The serine that carries the phosphopantetheine arm in acyl carrier proteins sits within this site, where a greasy helical surface meets a rim of acidic residues. The target was the acyl carrier protein from Actinoplanes, and the binder was a 64-residue minibinder. Every structure and every effect on binding described here was computed, not measured.

Target sequence: MTVPDTSQLLDDIRVALAEVMGDEVLLAVEITEDTRFDDDLALESIEFVALGEYLREKYGDRVDFARFIAGMELDEIMSLTVGRLVQYIAGTLATV

Starting binder sequence: MARRRRSREERRLLFVIAAKIVAAVFLGSFTEEVQRLLEENPEAREIYEEILEYKEELEKKKQQ

The two are predicted to dock like this:
């Protein structure tokens, strides 16, 4: 059983964001684990849904944004970073 | 709707609202918290309608 490493997951998320928001996001924002979805990316609701769908198609139905968010408190959502998403995907894929 | 200056705090609040609505729509679980957000915030209602339309489009694509 193989889990993608953090570097690969981060690259996958960069690609996903470019697909959802347009390639220009990669020029405007340096996307790292510390990048915030709300403040740095200014991700809109539809883009957030599209990101979740893209990642579900890529990694399988177990990667589920709705469940990821439902498990978070409001203050965790307010500070949500790309790194938290990476950790969620890595953790999810590590379980069989 | 007239365009307004949005502070960093407002953008964060709108993101949290959007995330909660996405979770509610896709899980089919509307808590009292989400119901209040929809009742008290016109922006939340706009987000809800957009998300429903998008979800229906996704489901149409899957059904072909």
């Amino acid at each position: 059983m193989t889990v993608p490493d953090t570097s690969q997951l981060l690259d996958d998320i960069r690609v996903a964001l470019a697909e959802v928001m347009g390639d220009e996001v990669l020029l405007a924002v340096e996307i790292t684990e510390d990048t915030r979805f709300d403040d740095d990316l200014a991700l809109e609701s539809i883009e957030f849904v599209a990101l979740g769908e893209y990642l579900r198609e890529k990694y399988g139905d177990r990667v589920d944004f709705a469940r990821f968010i439902a498990g978070m408190e409001l203050d965790e959502i307010m500070s949500l970073t790309v790194g938290r998403l990476v950790q969620y995907i890595a953790g999810t894929l590590a379980t069989v | 709707m007239a365009r307004r200056r949005r502070s960093r705090e407002e953008r964060r609040l709108l993101f949290v609202i959007a995330a909660k609505i996405v979770a509610a729509v896709f899980l089919g679980s509307f808590t009292e918290e989400v119901q209040r957000l929809l009742e008290e915030n016109p922006e939340a209602r706009e987000i809800y309608e957009e998300i429903l339309e998008y979800k229906e489009e996704l489901e149409k694509k899957k059904q072909q």

The serine is Ser45 of the target. Around it lie the target's nonpolar Ile46, Phe48, Val49, Ala66, Ile69 and Leu74, with Asp38, Asp39, Glu44, Glu47 and Glu53 supplying negative charge. The starting binder met this surface with helices 1 and 3. From helix 1, Phe15, Val16, Ala19, Val22, Phe26 and Leu27 covered nonpolar target residues, while Arg8, Arg11 and Arg12 faced Asp38 and Asp39. From helix 3, Ile51, Tyr54 and Leu58 lay against the target helix that runs from Ser45 to Glu53.

## Variant 1: Arg3 to Met, Val22 to Ile, Lys62 to Arg

This variant was predicted to strengthen binding, and its three mutations became part of the current lead. In helix 1, Val22 had covered the target's Val49; Ile22 reached Phe48 as well. In helix 3, Lys62 had only sat near the like-charged Arg56 of the target, whereas Arg62 also formed a salt bridge with Glu53. Position 3, in the N-terminal loop, had no steady contact before or after. The larger aliphatic side chain at 22 probably suited the nonpolar surface, but the three mutations were not separated.

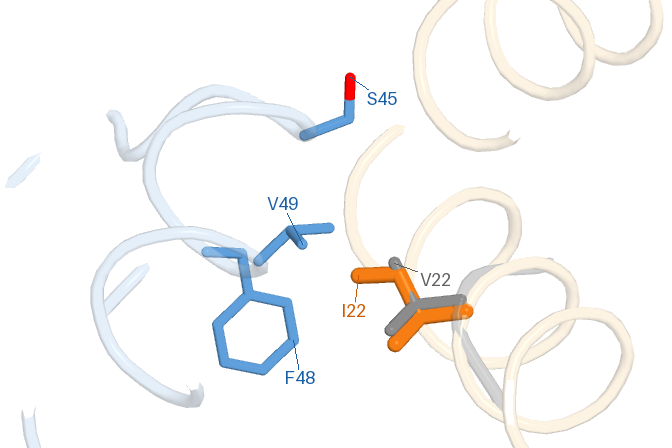
Val22 to Ile on the binder, with the old side chain in gray, the new one in orange and the target's Ser45, Phe48 and Val49 in blue. Each close-up shows one of several predicted models, with close polar atoms joined by dashes; the text goes by what most predictions agree on, which may be fewer bonds.

## Variant 2: Arg8 to Asn, Ala18 to Val, Ile51 to Tyr

Set against the current lead, this variant was predicted to weaken binding greatly, and none of it was kept. Arg8 had lain against the target's Asp39, Ala18 against Ser45, and Ile51 had made only light contact with Ser45, Ile46 and Val49. The variant's placement on the target was too uncertain for new contacts to be read. Two bulkier side chains close to Ser45 may have been hard to fit, though the loss of Arg8's positive charge came at the same time.

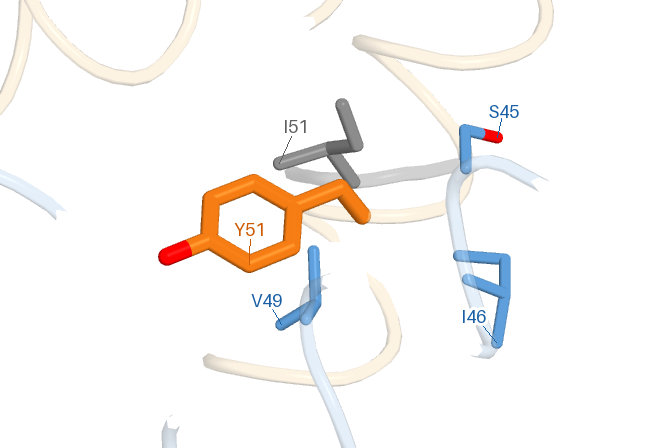
Ile51 to Tyr on the binder, laid onto the earlier design's pose, near the target's Ser45, Ile46 and Val49.

## Variant 3: Leu27 to Phe, Glu50 to Pro, Ile51 to Val

The prediction was again much weaker binding, so the current lead stood. Leu27, in helix 1, had covered the target's Ala66 and Arg67; Glu50, in helix 3, had rested on Ile46, beside the light contacts of Ile51. No reliable pose remained to show what replaced them. Proline generally disrupts a helix, which makes Pro50 a likely contributor, but the other two mutations cannot be cleared.

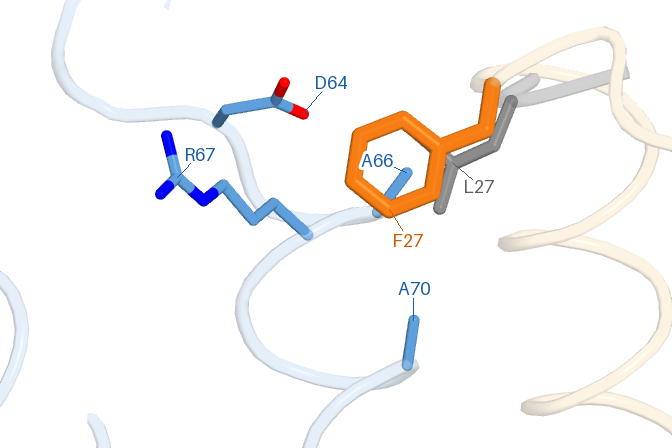
Leu27 to Phe on the binder, with the target's Asp64, Ala66, Arg67 and Ala70.

## Variant 4: Ala2 to Asn, Ala23 to Val

This variant was predicted to strengthen binding by a large margin, and both mutations were carried forward. Ala23, in helix 1, had touched the target's Ile69; Val23 covered Ile69 and Ala70. In the N-terminal loop, Ala2 had no steady contact, while Asn2 came lightly against Glu44. Nearby, the binder's Met3 now lay on Ala42 and Glu44, and Arg4 formed a salt bridge with Glu44. Added nonpolar bulk at 23 probably helped, but the loop changed too, so the gain belongs to the pair.

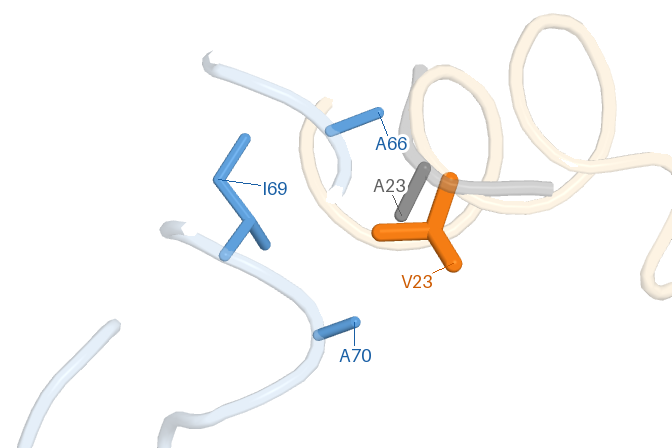
Ala23 to Val on the binder, with the target's Ala66, Ile69 and Ala70.

## Variant 5: Arg11 to Trp, Lys20 to Met, Tyr54 to Gln

This combination was predicted to weaken binding greatly and was dropped. In the current lead, Arg11 hydrogen-bonded to the backbone of the target's Asp38 and Asp39, formed a salt bridge with Asp39 and lay against Ala42. Lys20 grazed Leu74, and Tyr54 covered Ile46, Val49 and Ala50. No confident placement survived. Tryptophan cannot replace arginine's positive charge beside two aspartates, a plausible part of the loss, although Gln54 also put a polar group where an aromatic ring had been.

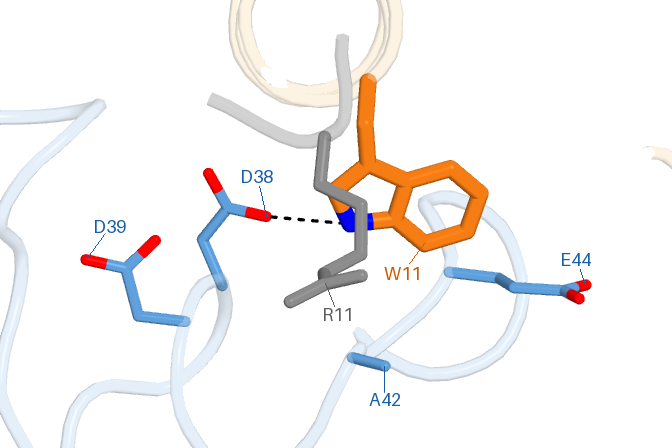
Arg11 to Trp on the binder, with the target's Asp38, Asp39, Ala42 and Glu44.

## Variant 6: Ile22 to Ala, Glu50 to Trp, Leu58 to Trp

Binding was predicted to weaken greatly, leaving the current lead in place. Ile22 had by now settled against four nonpolar target residues: Phe48, Val49, Ala66 and Ile69. Glu50 lay on Ile46, and Leu58 on Glu53. With no dependable pose, the new contacts are unknown. Alanine is too small to cover what isoleucine covered, which may explain some of the loss; the two tryptophans in helix 3 may account for the rest.

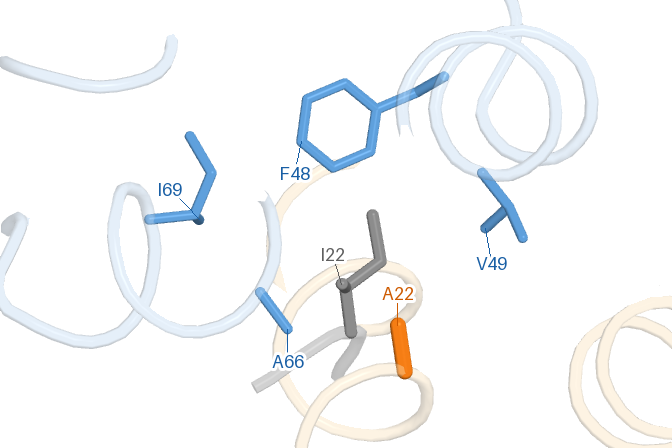
Ile22 to Ala on the binder, with the target's Phe48, Val49, Ala66 and Ile69.

## Variant 7: Ser29 to Glu, Lys61 to Arg

This pair was predicted to leave binding about unchanged, and it was not adopted. Ser29 sits in a loop and Lys61 in helix 3. Neither residue had a steady contact with the target, and neither replacement gained one. Positions that do not meet the target would be expected to have little direct effect.

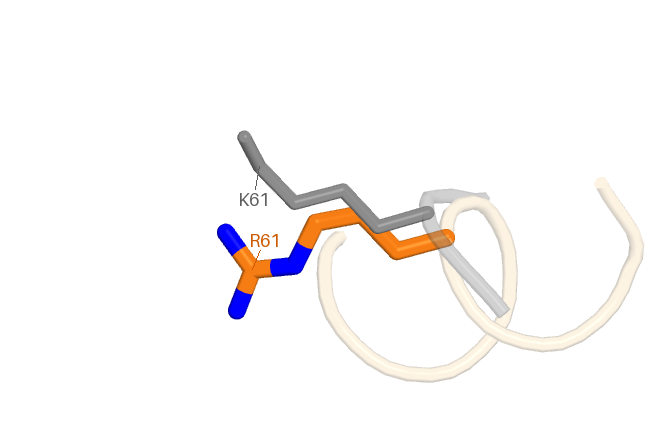
Lys61 to Arg on the binder, where no target residue is close enough to be drawn.

## Variant 8: Ser29 to Glu, Tyr54 to Phe

Here too, predicted binding stayed level with the current lead, which was retained. Glu29 again made no steady contact. In helix 3, Phe54 kept Tyr54's contacts with the target's Ile46, Val49 and Ala50 and added one with Glu53. The aromatic ring, rather than tyrosine's hydroxyl, probably does most of the work at this position.

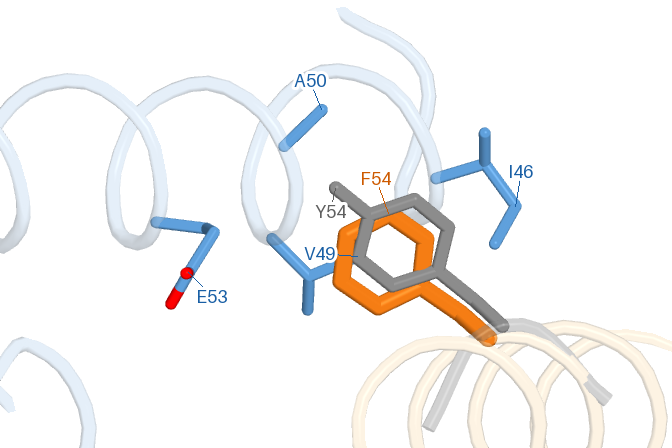
Tyr54 to Phe on the binder, with the target's Ile46, Val49, Ala50 and Glu53.

## Variant 9: Arg4 to Leu, Ala19 to Arg, Ile47 to Leu

This variant was predicted to weaken binding greatly, and the current lead was kept. Arg4 had formed salt bridges with the target's Glu44 and Glu47; Leu4 only grazed Glu44. Ala19 had rested on Ile69 and Ile77, whereas Arg19 hydrogen-bonded to the backbone of Ile69, Ala70 and Met72. Position 47 touched Ser45 lightly either way. The whole pose shifted, and Met3 and Arg8 lost contacts while Arg5 gained a salt bridge with Glu47. The long, charged Arg19 was probably a poor fit in a nonpolar part of the interface, despite its new hydrogen bonds.

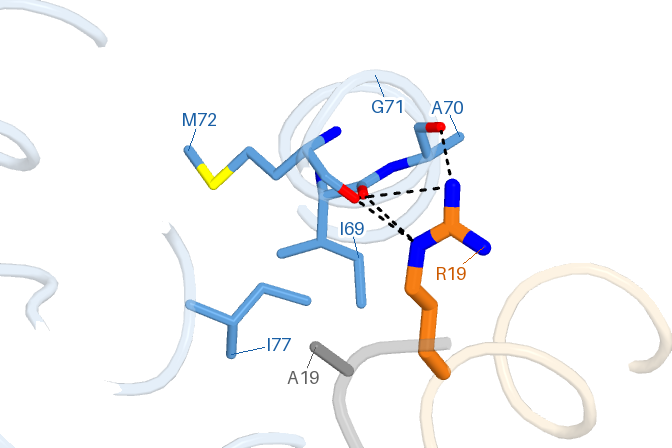
Ala19 to Arg on the binder, with the target's Ile69, Ala70, Gly71, Met72 and Ile77.

## Variant 10: Lys20 to Phe, Phe26 to Tyr

Predicted binding was about the same as the current lead's, and neither mutation was kept. Both residues are in helix 1. Lys20 had barely met the target's Leu74, while Phe20 covered it. Tyr26 held Phe26's contact with Val49 and added Ala66, but neighboring Ile22 lost its own contact with Ala66. That trade may be why the extra contacts brought no net gain.

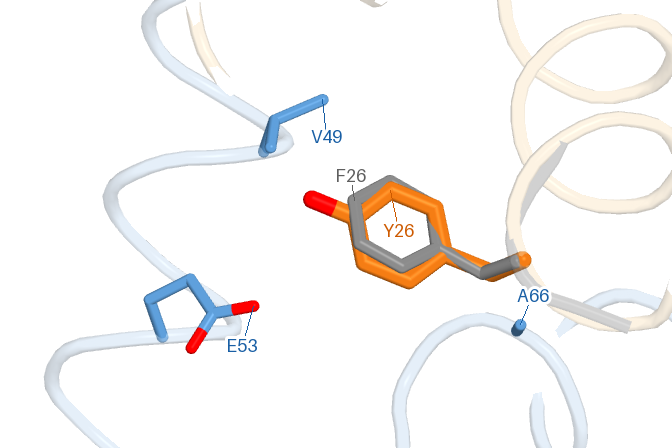
Phe26 to Tyr on the binder, with the target's Val49, Glu53 and Ala66.

## Variant 11: Lys20 to Leu, Asn41 to Ser, Tyr54 to Phe

This variant was predicted to strengthen binding, and all three mutations entered the current lead. Leu20 lay on the target's Leu74, which Lys20 had only grazed. Phe54 again covered Ile46, Val49, Ala50 and Glu53. Position 41, in a loop, had no steady contact in either form. Ile47 firmed up against Ser45, while Ala19 lost Ile77. A nonpolar side chain facing Leu74 is a reasonable source of the gain, but no variant isolated it.

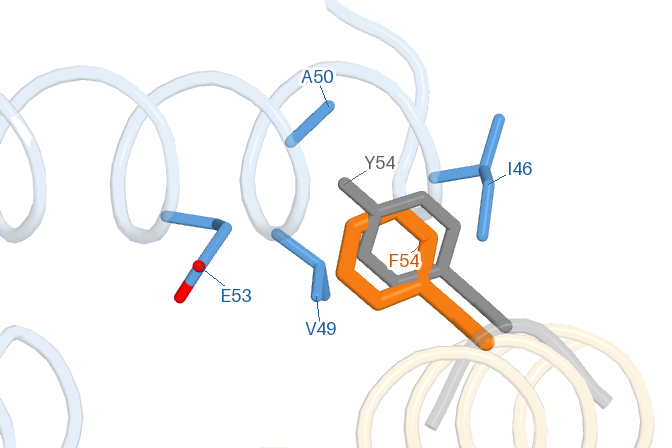
Tyr54 to Phe on the binder, with the target's Ile46, Val49, Ala50 and Glu53.

## Variant 12: Arg4 to Phe, Glu50 to Arg

This pair was predicted to weaken binding greatly, so the current lead was unchanged. Arg4 had bridged to the target's Glu44 and Glu47; Phe4 had no steady contact. Glu50 had hydrogen-bonded to Ser45, while Arg50 lay on Ile46 instead. Met3 lost Glu44, and Arg11 lost its contact with Ala42 and its hydrogen bond to Asp39's backbone. Removing a positive charge from beside two glutamates probably contributed.

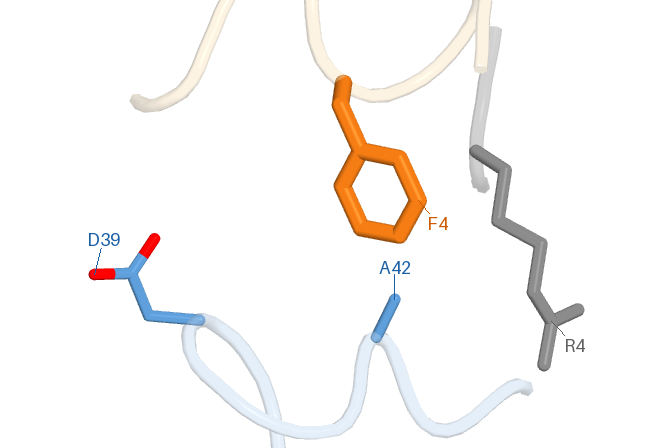
Arg4 to Phe on the binder, with the old binder laid onto the new pose, near the target's Asp39 and Ala42.

## Variant 13: Arg11 to Trp, Arg12 to Gln, Phe26 to Leu

The prediction was a large weakening, and nothing was carried forward. In the current lead, Arg11 hydrogen-bonded to the backbone of the target's Asp38 and Asp39, and Arg12 formed salt bridges with both, despite the nearby like charge of Arg36. Phe26 covered Val49. The new pose was too uncertain to interpret. Two positive charges vanished together from the acidic rim, a likely but unisolated cause.

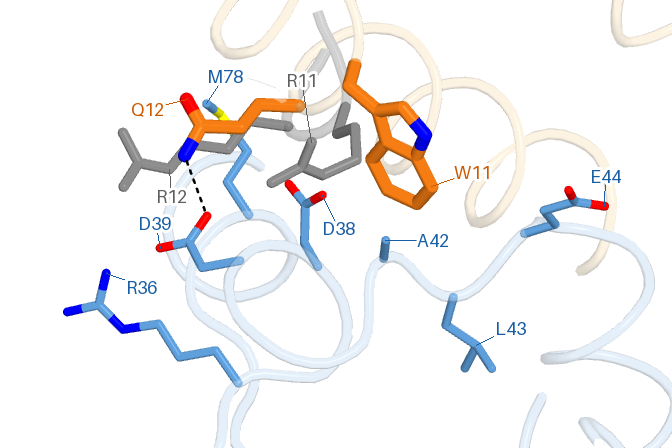
Arg11 to Trp and Arg12 to Gln on the binder, with the target's Arg36, Asp38, Asp39, Ala42, Leu43, Glu44 and Met78.

## Variant 14: Arg12 to Met, Phe54 to Tyr

Predicted binding held level, and the current lead was retained. Met12 gave up the salt bridges with the target's Asp38 and Asp39 and lay on Met78 instead. Arg8 and Arg11 each gained a salt bridge with Asp39, which may have offset the lost charge. Tyr54 kept Ile46, Val49 and Ala50 but let go of Glu53.

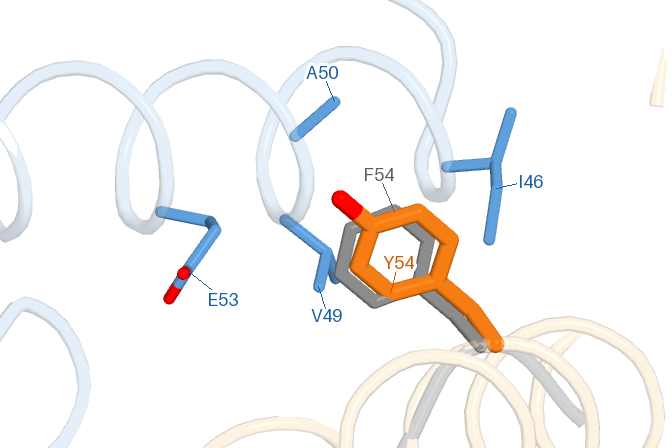
Phe54 to Tyr on the binder, with the target's Ile46, Val49, Ala50 and Glu53.

## Variant 15: Met3 to Lys, Arg12 to Asn, Leu20 to Val

This variant was predicted to weaken binding plainly, and it was set aside. Met3 had covered the target's Ala42 and Glu44; Lys3 had no steady contact. Asn12 exchanged the salt bridges with Asp38 and Asp39 for contact with Met78, and Val20 only grazed Leu74. Arg8 and Arg11 picked up salt bridges with the aspartates, but Arg11 lost its backbone hydrogen bonds and Ala42. Less nonpolar coverage at 3 and 20 may explain the decline.

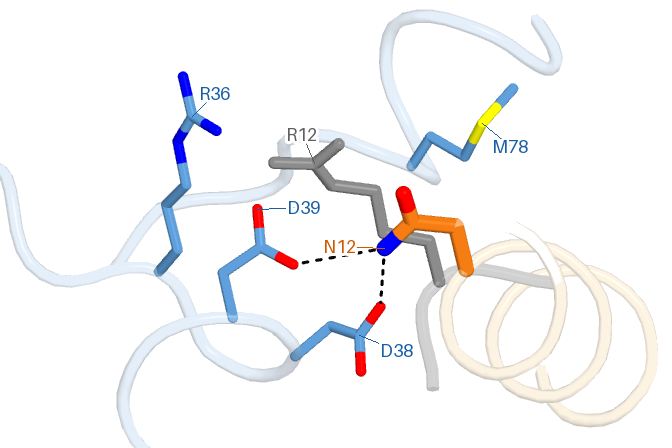
Arg12 to Asn on the binder, with the target's Arg36, Asp38, Asp39 and Met78.

## Variant 16: Arg11 to Lys, Ala19 to Val, Ile22 to Val

Binding was predicted to weaken greatly, and the current lead stayed. Lys11 had no steady contact, losing Arg11's hydrogen bonds to the backbone of the target's Asp38 and Asp39. Val19 reached Phe48 and Ile77 as well as Ile69, but Val22 kept only Phe48 and Val49, giving up Ala66 and Ile69. Positive charge alone evidently did not preserve the contacts at 11, though the loss cannot be assigned to one position.

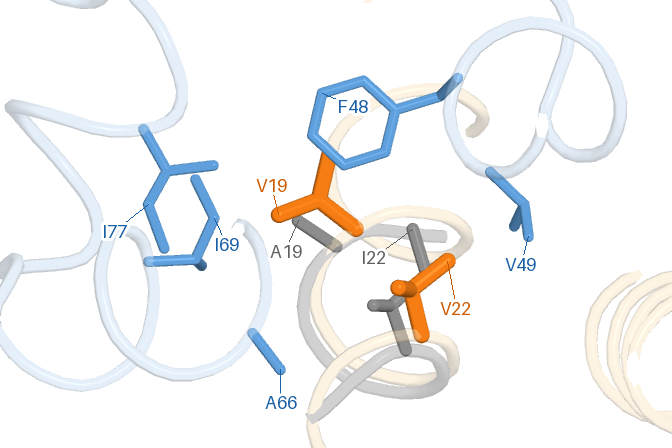
Ile22 to Val and Ala19 to Val on the binder, with the target's Phe48, Val49, Ala66, Ile69 and Ile77.

## The final design

The best design was the lead set by variant 11, predicted to bind far more strongly than the start.

Final binder sequence: MNMRRRSREERRLLFVIAALIIVAVFLGSFTEEVQRLLEESPEAREIYEEILEFKEELEKKRQQ

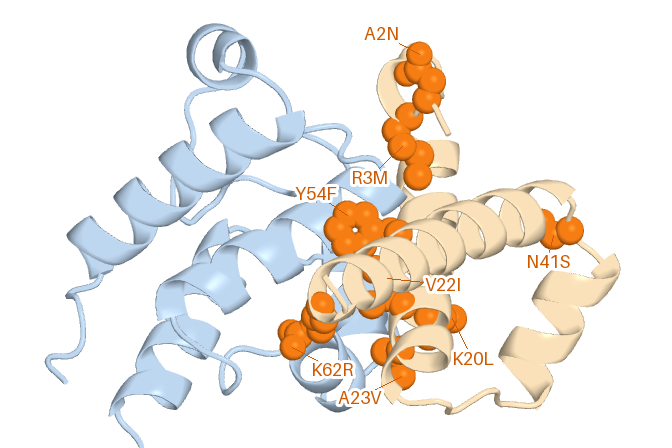
The whole final complex, with the target in pale blue, the binder in pale orange and the side chains that differ from the start as orange spheres.

## What this target wants from a binder

The predictions favor a nonpolar face on helix 1, with isoleucine at 22 and valine at 23 against Phe48, Val49, Ile69 and Ala70. Valine or alanine at 22 appeared only in weaker variants, always with other mutations. Leucine suits 20, facing Leu74, and small alanine is the safer choice at 19. On helix 3, position 54 wants an aromatic ring; phenylalanine and tyrosine looked nearly interchangeable.

Along the acidic rim, the predictions favor arginine at 4, facing Glu44 and Glu47, and at 11, facing Asp38 and Asp39. Every replacement tried at either position came in a much weaker variant, including lysine at 11. Arginine at 12 is more negotiable, since methionine held level there. Methionine at 3 fits beside Ala42.

Near Ser45, caution is favored: keep glutamate at 50, where proline, tryptophan and arginine all accompanied large losses, and avoid added bulk at 18 and 51. Those warnings come from combined mutations, so they mark risks, not proven causes.